The target is an aminotransferase from Pseudomonadota.

Target sequence: MSWPCSSSGWNLSADPSLELRRIAQQAIVHGGRLEAVARNWGCLPEQILDLSTGVYPGGPPAWLAQWFGQHAHLAARYPDDKGEPARTALSEALGVQPESVCVGAGAQAFIEVLVQAMGWRTLAIETPCYAEPLRAAQRAGCRIRSFAKSQGPAPADAVWITSPHNPDGALRDFPIGRRGVLDESYLPFVDRRRLGVMADVIRLGSLTKLFAIPGLRIGYVVARPDIIKKIRRWLPPWPVATPTLHLLPHLLQGAEERDASMAEVRRRLEKLLLRYGWQVLPSKASFVLARSPGRMPAFSEHRILVRMFPEWPELQGWVRFGLPAAQEGWNRLEAALHD

Starting minibinder sequence: MKMYLVKMEGVIYNEATMEEKSTEATMRVPRDDDNFIEDLLSLLAPYFKKAGLDLDKDGVEVFITDESIEFRLRDKDDENINVYVRVKIIKVID

Co-folded model of the target and the binder:
């Protein structure tokens, strides 16, 4: 018996996979969301202040367009099968050996395969959370052992920890003696360098949020080399485009400056929300979770897109704000908060 | 026949306006582990129909944890309207 009995004697996870596989095959896809919102509001996507994501507010590096123009010929070449030169560049930036690094098409590519690749039959995961690990576990027939922040993880084959956590932005420690995934996608890059290769823990990271390049699909895992080899068997051949692999070494040179800039912008947002009476949770991420002091502002009337959590009853009245960049965006946000 | 007494917490969410409307109910569901999810959906559909929503059961996403069953659905007629439901079993009743 892998679970304690509830007070009701009920175990919801006994055999949910058959029913869920039939129903969940119709999962909703969210492609083109900004454009769909723009149509609903009767405006252009460019007119929306998009605070619904945790992407770096200053946008991609200013040199990116010129770099692509100068390197368009890379599109004609199949990618390196081990993800070079990105793999080696990442290993150097993270302070680990290349054999402990695997690159993939965003952190999402790994989320989709890790549970199956590792053969975990039960997964403890903190909720409220980002839903994709839940979807991946269910598709793999893996039983989900949810827990609240205050409870700590239940017994399971593996634990899924996100630090900083989505949506509250706070750091989490990986539980001592456990195995599983530490998702560091929102951790300042300078702090990722200190983690090293963790025994029986798969570090999972995104590079797209820090560099504001979500369309280029680049992420990584760090783990023991034997685990890396196991994971690679589940990835498609050529998982990352050649231009993206060659771009990454140049992107990494700017990581520390972006970490510092993001922290400054986050603090400004925290102060603004506090000034308008919001309950603000301290954050180490590229977003802030805050609770409205009363009536929710009409963000849509100001062409502001924020992240609400209707899927989590415990987050009713809470909003996750991404970080504004331009002064016009700051002015628009303040106007909405004032109303 | 043995039944589960369940608590349902629901939120109707309009993506266009970012407005939420909460609802909750207690429901009785047959104790049939093989059909439990379908039985729940069969109770949820008429519940929300009274609020004017025609839920798209073909597009439902279901998450089962050791604590709850969570449904994510969309209205058939208005793609901006989403429904999120959390169900917890309170007890078995005879």

All structures and binding outcomes here are computed predictions, with no experimental measurement behind them.

## Step 1: positions 13 and 33

The starting binder, our first baseline, receives Y to N at position 13 and D to N at position 33. Y13, on strand 1, rests against target M308 and P310, while loop residue D33 has no steady partner.

The result is a large predicted loss, so the baseline stands. The variant cannot be placed reliably on the target. Losing the aromatic ring from a nonpolar patch is a plausible cause, but the replacements are not tested separately.

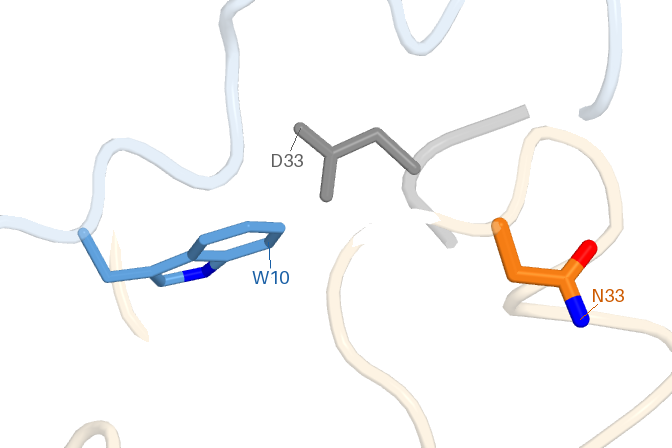
D to N at position 33 near target W10, with the variant overlaid on the earlier pose (old side chain gray, new orange, target residues blue). Only one of the repeated predictions is pictured each time, with dashes for its possible hydrogen bonds; the discussion ignores those that don't recur across predictions.

## Step 2: position 65

Next comes T to I at position 65, on strand 3. The threonine touches target I144 and S146 and hydrogen-bonds to the serine.

This variant outperforms the baseline in silico and replaces it. Isoleucine gives up the hydrogen bond but keeps both neighbors, and binder D66 now bonds to target S146. A nonpolar side chain probably suits the surface around target I144.

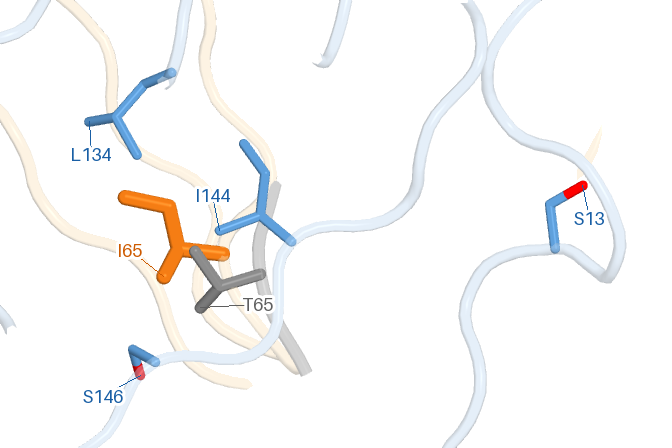
T to I at position 65, with target L134, I144 and S146.

## Step 3: position 72

On strand 4, the replacement is R to K at position 72. The arginine lies against target E311, close to the like charge of target R135.

The change is computed to be unfavorable and is dropped. Lysine finds no stable contact, and the binder shifts. Since both residues are positive, arginine's reach or flat end group may be what matters.

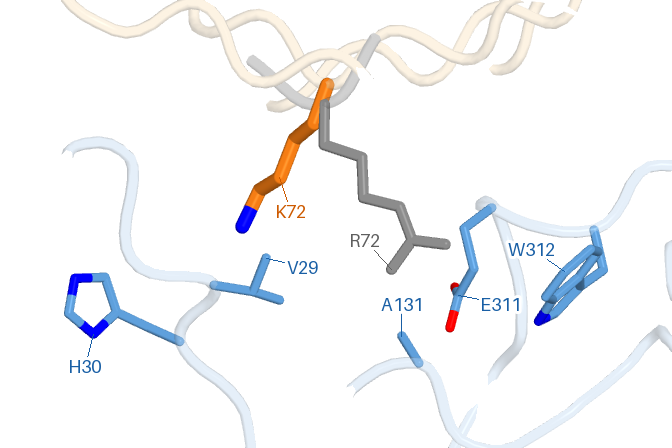
R to K at position 72, with target H30, A131, E311 and W312.

## Step 4: position 89

This step makes I to L at position 89, on strand 5, where the baseline's isoleucine touches target L12.

Leucine is superior by the score and is carried forward. It settles against target G9 and W10, while hydrogen bonds appear from binder Y4, D34 and F36 to target N11, R22 and E19, respectively. Moving the side chain's branch point seems to seat this whole region better.

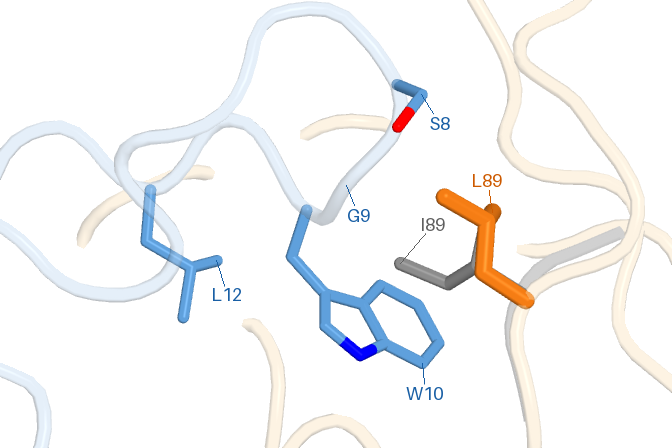
I to L at position 89, with target G9, W10 and L12.

## Step 5: positions 20 and 22

Strand 2 takes E to M at position 20 and S to Q at position 22. E20 only grazes target P310 and Q316, and S22 hardly reaches that same glutamine.

A predicted gain brings both into the baseline. Binder M20 lies against target M308 and P310, and binder Q22 hydrogen-bonds to target Q316. Methionine likely suits the nonpolar patch better than a carboxylate, and glutamine reaches farther than serine, though either replacement could account for the gain.

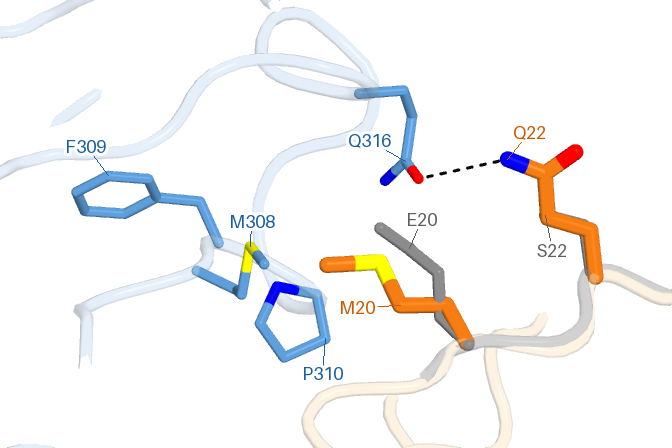
E to M at position 20 and S to Q at position 22, with target M308, F309, P310 and Q316.

## Step 6: positions 80 and 89

Here N to P at position 80 accompanies L to S at position 89. Loop residue N80 brushes target A36, V37 and N40, while binder L89 sits against target G9 and W10.

The pair underperforms badly in silico and is discarded. No dependable binding arrangement emerges. Serine may forfeit nonpolar contact with the tryptophan, proline may distort the loop, or both.

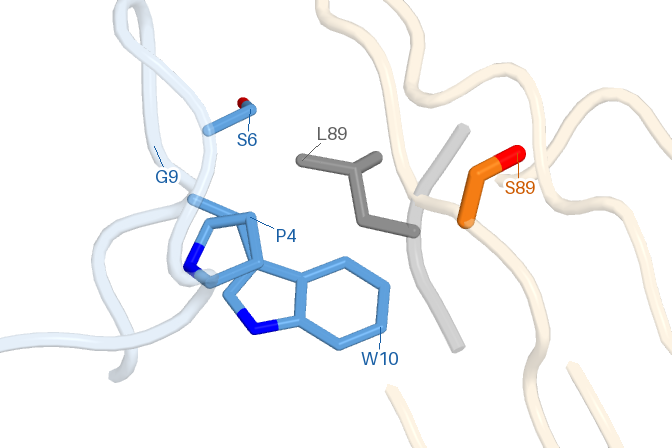
L to S at position 89, overlaid on the earlier pose, with target P4, G9 and W10.

## Step 7: positions 16 and 63

The replacements are A to L at position 16, in a loop, and F to L at position 63, on strand 3. A16 touches target N40, and its backbone hydrogen-bonds to target W41. Binder F63 leans on target L134 and R135.

Together they are computed to be favorable, giving a new baseline. Binder L16 keeps alanine's contacts and adds target V37, while binder L63 retains only R135. The added nonpolar contact could explain the gain, but neither replacement is isolated.

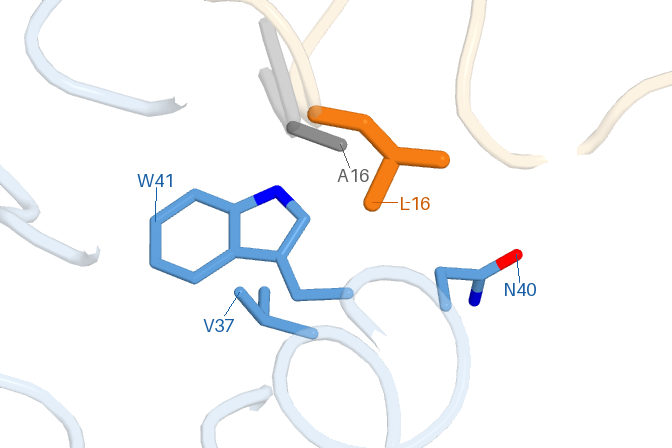
A to L at position 16, with target V37, N40 and W41.

## Step 8: positions 9 and 36

This step combines E to R at position 9 with F to K at position 36. E9, on strand 1, skims target P313. F36, on helix 1, meets target W10 and bonds through its backbone to target E19.

The variant is far inferior by the score and is set aside. Binder R9 engages target P313 and the backbone of P310, but K36 has no steady partner. The binder shifts, and its Y4 and V6 also leave target W10. Putting a charge into that hydrophobic cluster is the likelier culprit, although R9 may contribute.

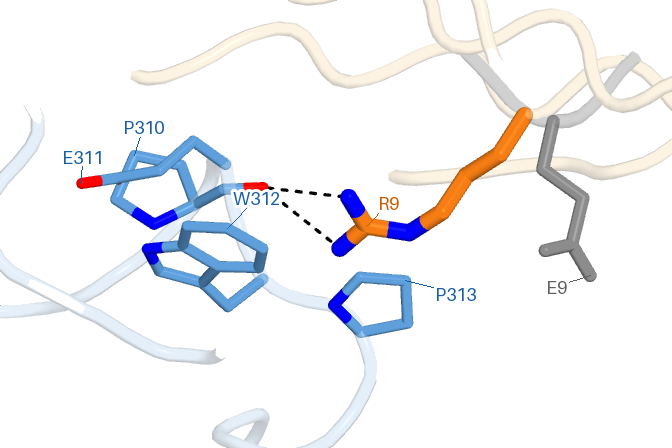
E to R at position 9, with the old binder overlaid on the new pose beside target P310 through P313.

## Step 9: position 89

The replacement is L to F at position 89, where leucine contacts target G9 and W10.

A predicted loss leaves leucine in place. Phenylalanine keeps those neighbors and adds target S8, yet binder Y4 and D33 lose their hydrogen bonds to target N11. The larger ring may disturb the surrounding fit.

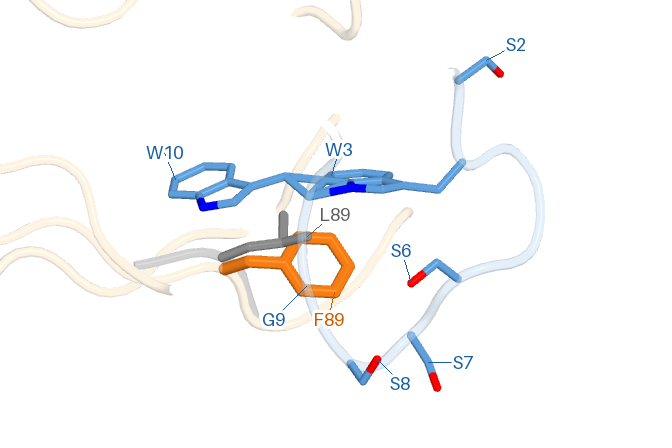
L to F at position 89, with target S8, G9 and W10.

## Step 10: positions 61 and 67

Now E to D at position 61 joins E to R at position 67. E61, on strand 3, forms a salt bridge with target R135, touches target A27 and hydrogen-bonds to the backbone of target I28. Loop residue E67 scarcely meets target W10.

The combination is computed to be strongly unfavorable, and neither is kept. Binder D61 makes only glancing contacts, while R67 reaches target S7 and S8. Aspartate appears too short to reproduce glutamate's interactions, though the charge reversal at 67 may also hurt.

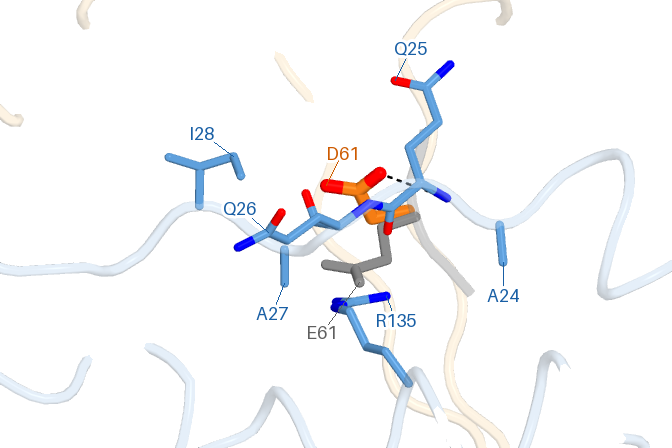
E to D at position 61, with target A27, I28 and R135.

## Step 11: position 65

This step makes I to N at position 65. In the current baseline, isoleucine only lightly contacts target T127, L134, I144, S146 and W312.

The predicted loss is large, so isoleucine stays. Asparagine rests against target I144, but the binder moves and loses hydrogen bonds to target N11, E19 and R22. As with threonine earlier, a polar group seems less suited to these largely nonpolar surroundings.

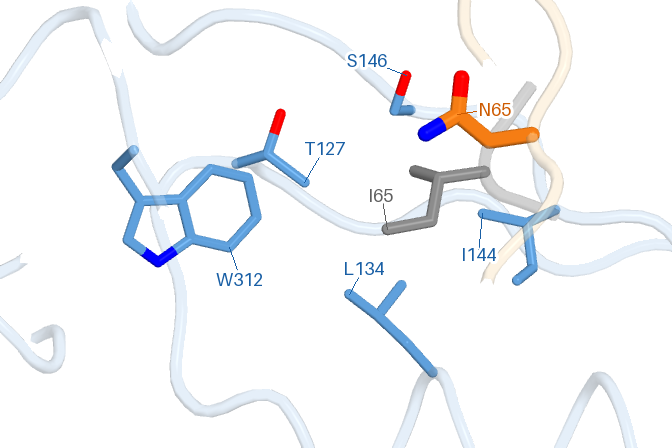
I to N at position 65, with target L134, I144, S146 and W312.

## Step 12: position 4

Strand 1 receives Y to W at position 4. The tyrosine lies against target W10 and hydrogen-bonds to the backbone of target N11.

Tryptophan underperforms in silico and is not adopted. It contacts target M1 instead, and binder V6 also loses target W10. The bulkier ring, lacking a hydroxyl, probably cannot take up tyrosine's position.

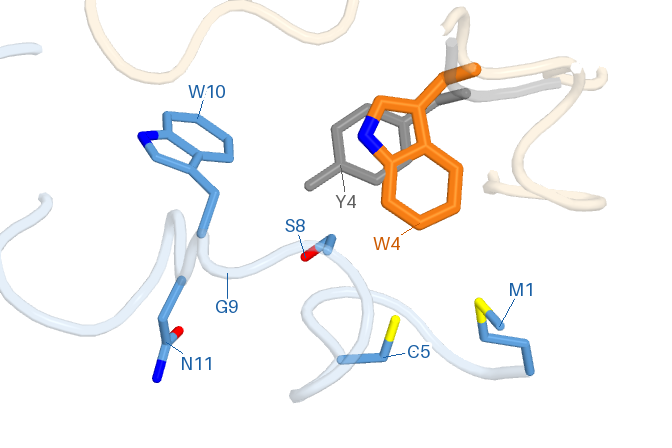
Y to W at position 4, with target M1, W10 and N11.

## Step 13: positions 63 and 90

The replacements are L to V at position 63 and I to V at position 90. L63 rests on target R135, whereas I90, on strand 5, has no consistent target contact.

This pair is inferior by the score, and the baseline holds. Binder V63 merely grazes target L134, Q138 and I144, and V90 skims target W3, P4 and C5. Valine at 63 may be too short to reach R135, but its effect cannot be separated from that of V90.

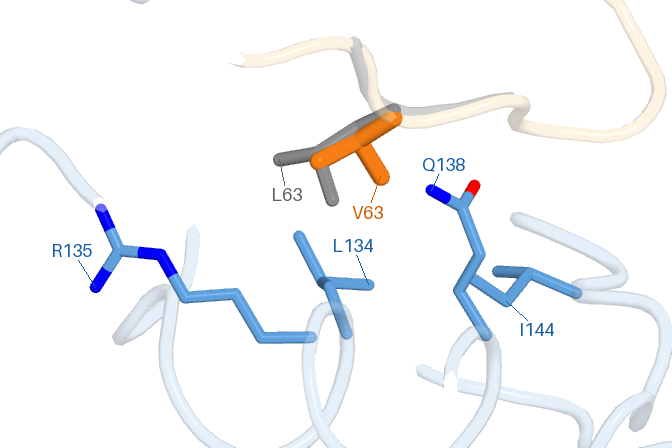
L to V at position 63, with target L134, R135, Q138 and I144.

## Step 14: position 88

On strand 5, K to R at position 88 replaces a lysine that only brushes target W10.

The prediction is essentially unchanged, and lysine is retained. Arginine makes the same faint contact, suggesting that this peripheral site accepts either positive residue.

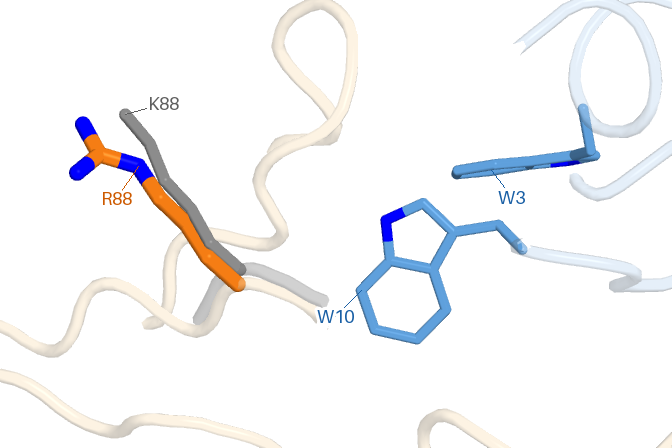
K to R at position 88, with target W3 and W10.

## Step 15: position 64

Strand 3 takes I to A at position 64. The isoleucine side chain meets target P16, and its backbone hydrogen-bonds to target Q138.

Alanine brings a large predicted loss and is rejected. The backbone bond survives, but the P16 contact disappears, as do backbone bonds from binder D34, F36 and E38 to target R22 and E19. Isoleucine's bulk may help brace the binder against this target helix.

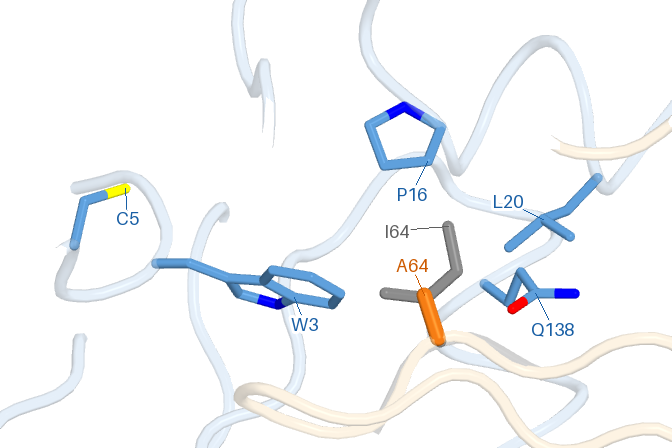
I to A at position 64, with target P16, L20 and Q138.

## The resulting design

The best design is the baseline from step 7, far superior to the start by the score. It carries L16, M20, Q22, L63, I65 and L89, and its interface is predicted with confidence.

Final sequence: MKMYLVKMEGVIYNELTMEMKQTEATMRVPRDDDNFIEDLLSLLAPYFKKAGLDLDKDGVEVLIIDESIEFRLRDKDDENINVYVRVKLIKVID

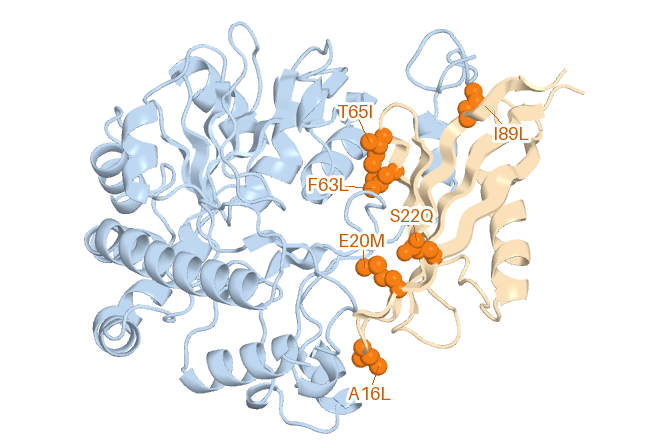
The final complex, with the target pale blue, the binder pale orange and side chains that differ from the start as orange spheres.

## What the predictions favor

The predictions favor well-fitted nonpolar side chains on several target patches. Around target W10, they prefer binder Y4 and L89 to bulkier rings, with F36 completing the cluster. Around target M308 and P310, the favored design uses binder Y13, M18 and M20, flanked by L16 on target V37 and Q22 bonding to target Q316. On strand 3, isoleucine is preferred at both 64 and 65.

Charged contacts appear to need length: glutamate at binder 61 for target R135, and arginine at binder 72 for target E311.

The predictions argue against shrinking binder 64, making 65 polar or placing lysine at 72. Paired replacements also suggest, less directly, avoiding small polar residues at 13 and 89, a charge at 36, and shorter side chains than glutamate at 61 or leucine at 63.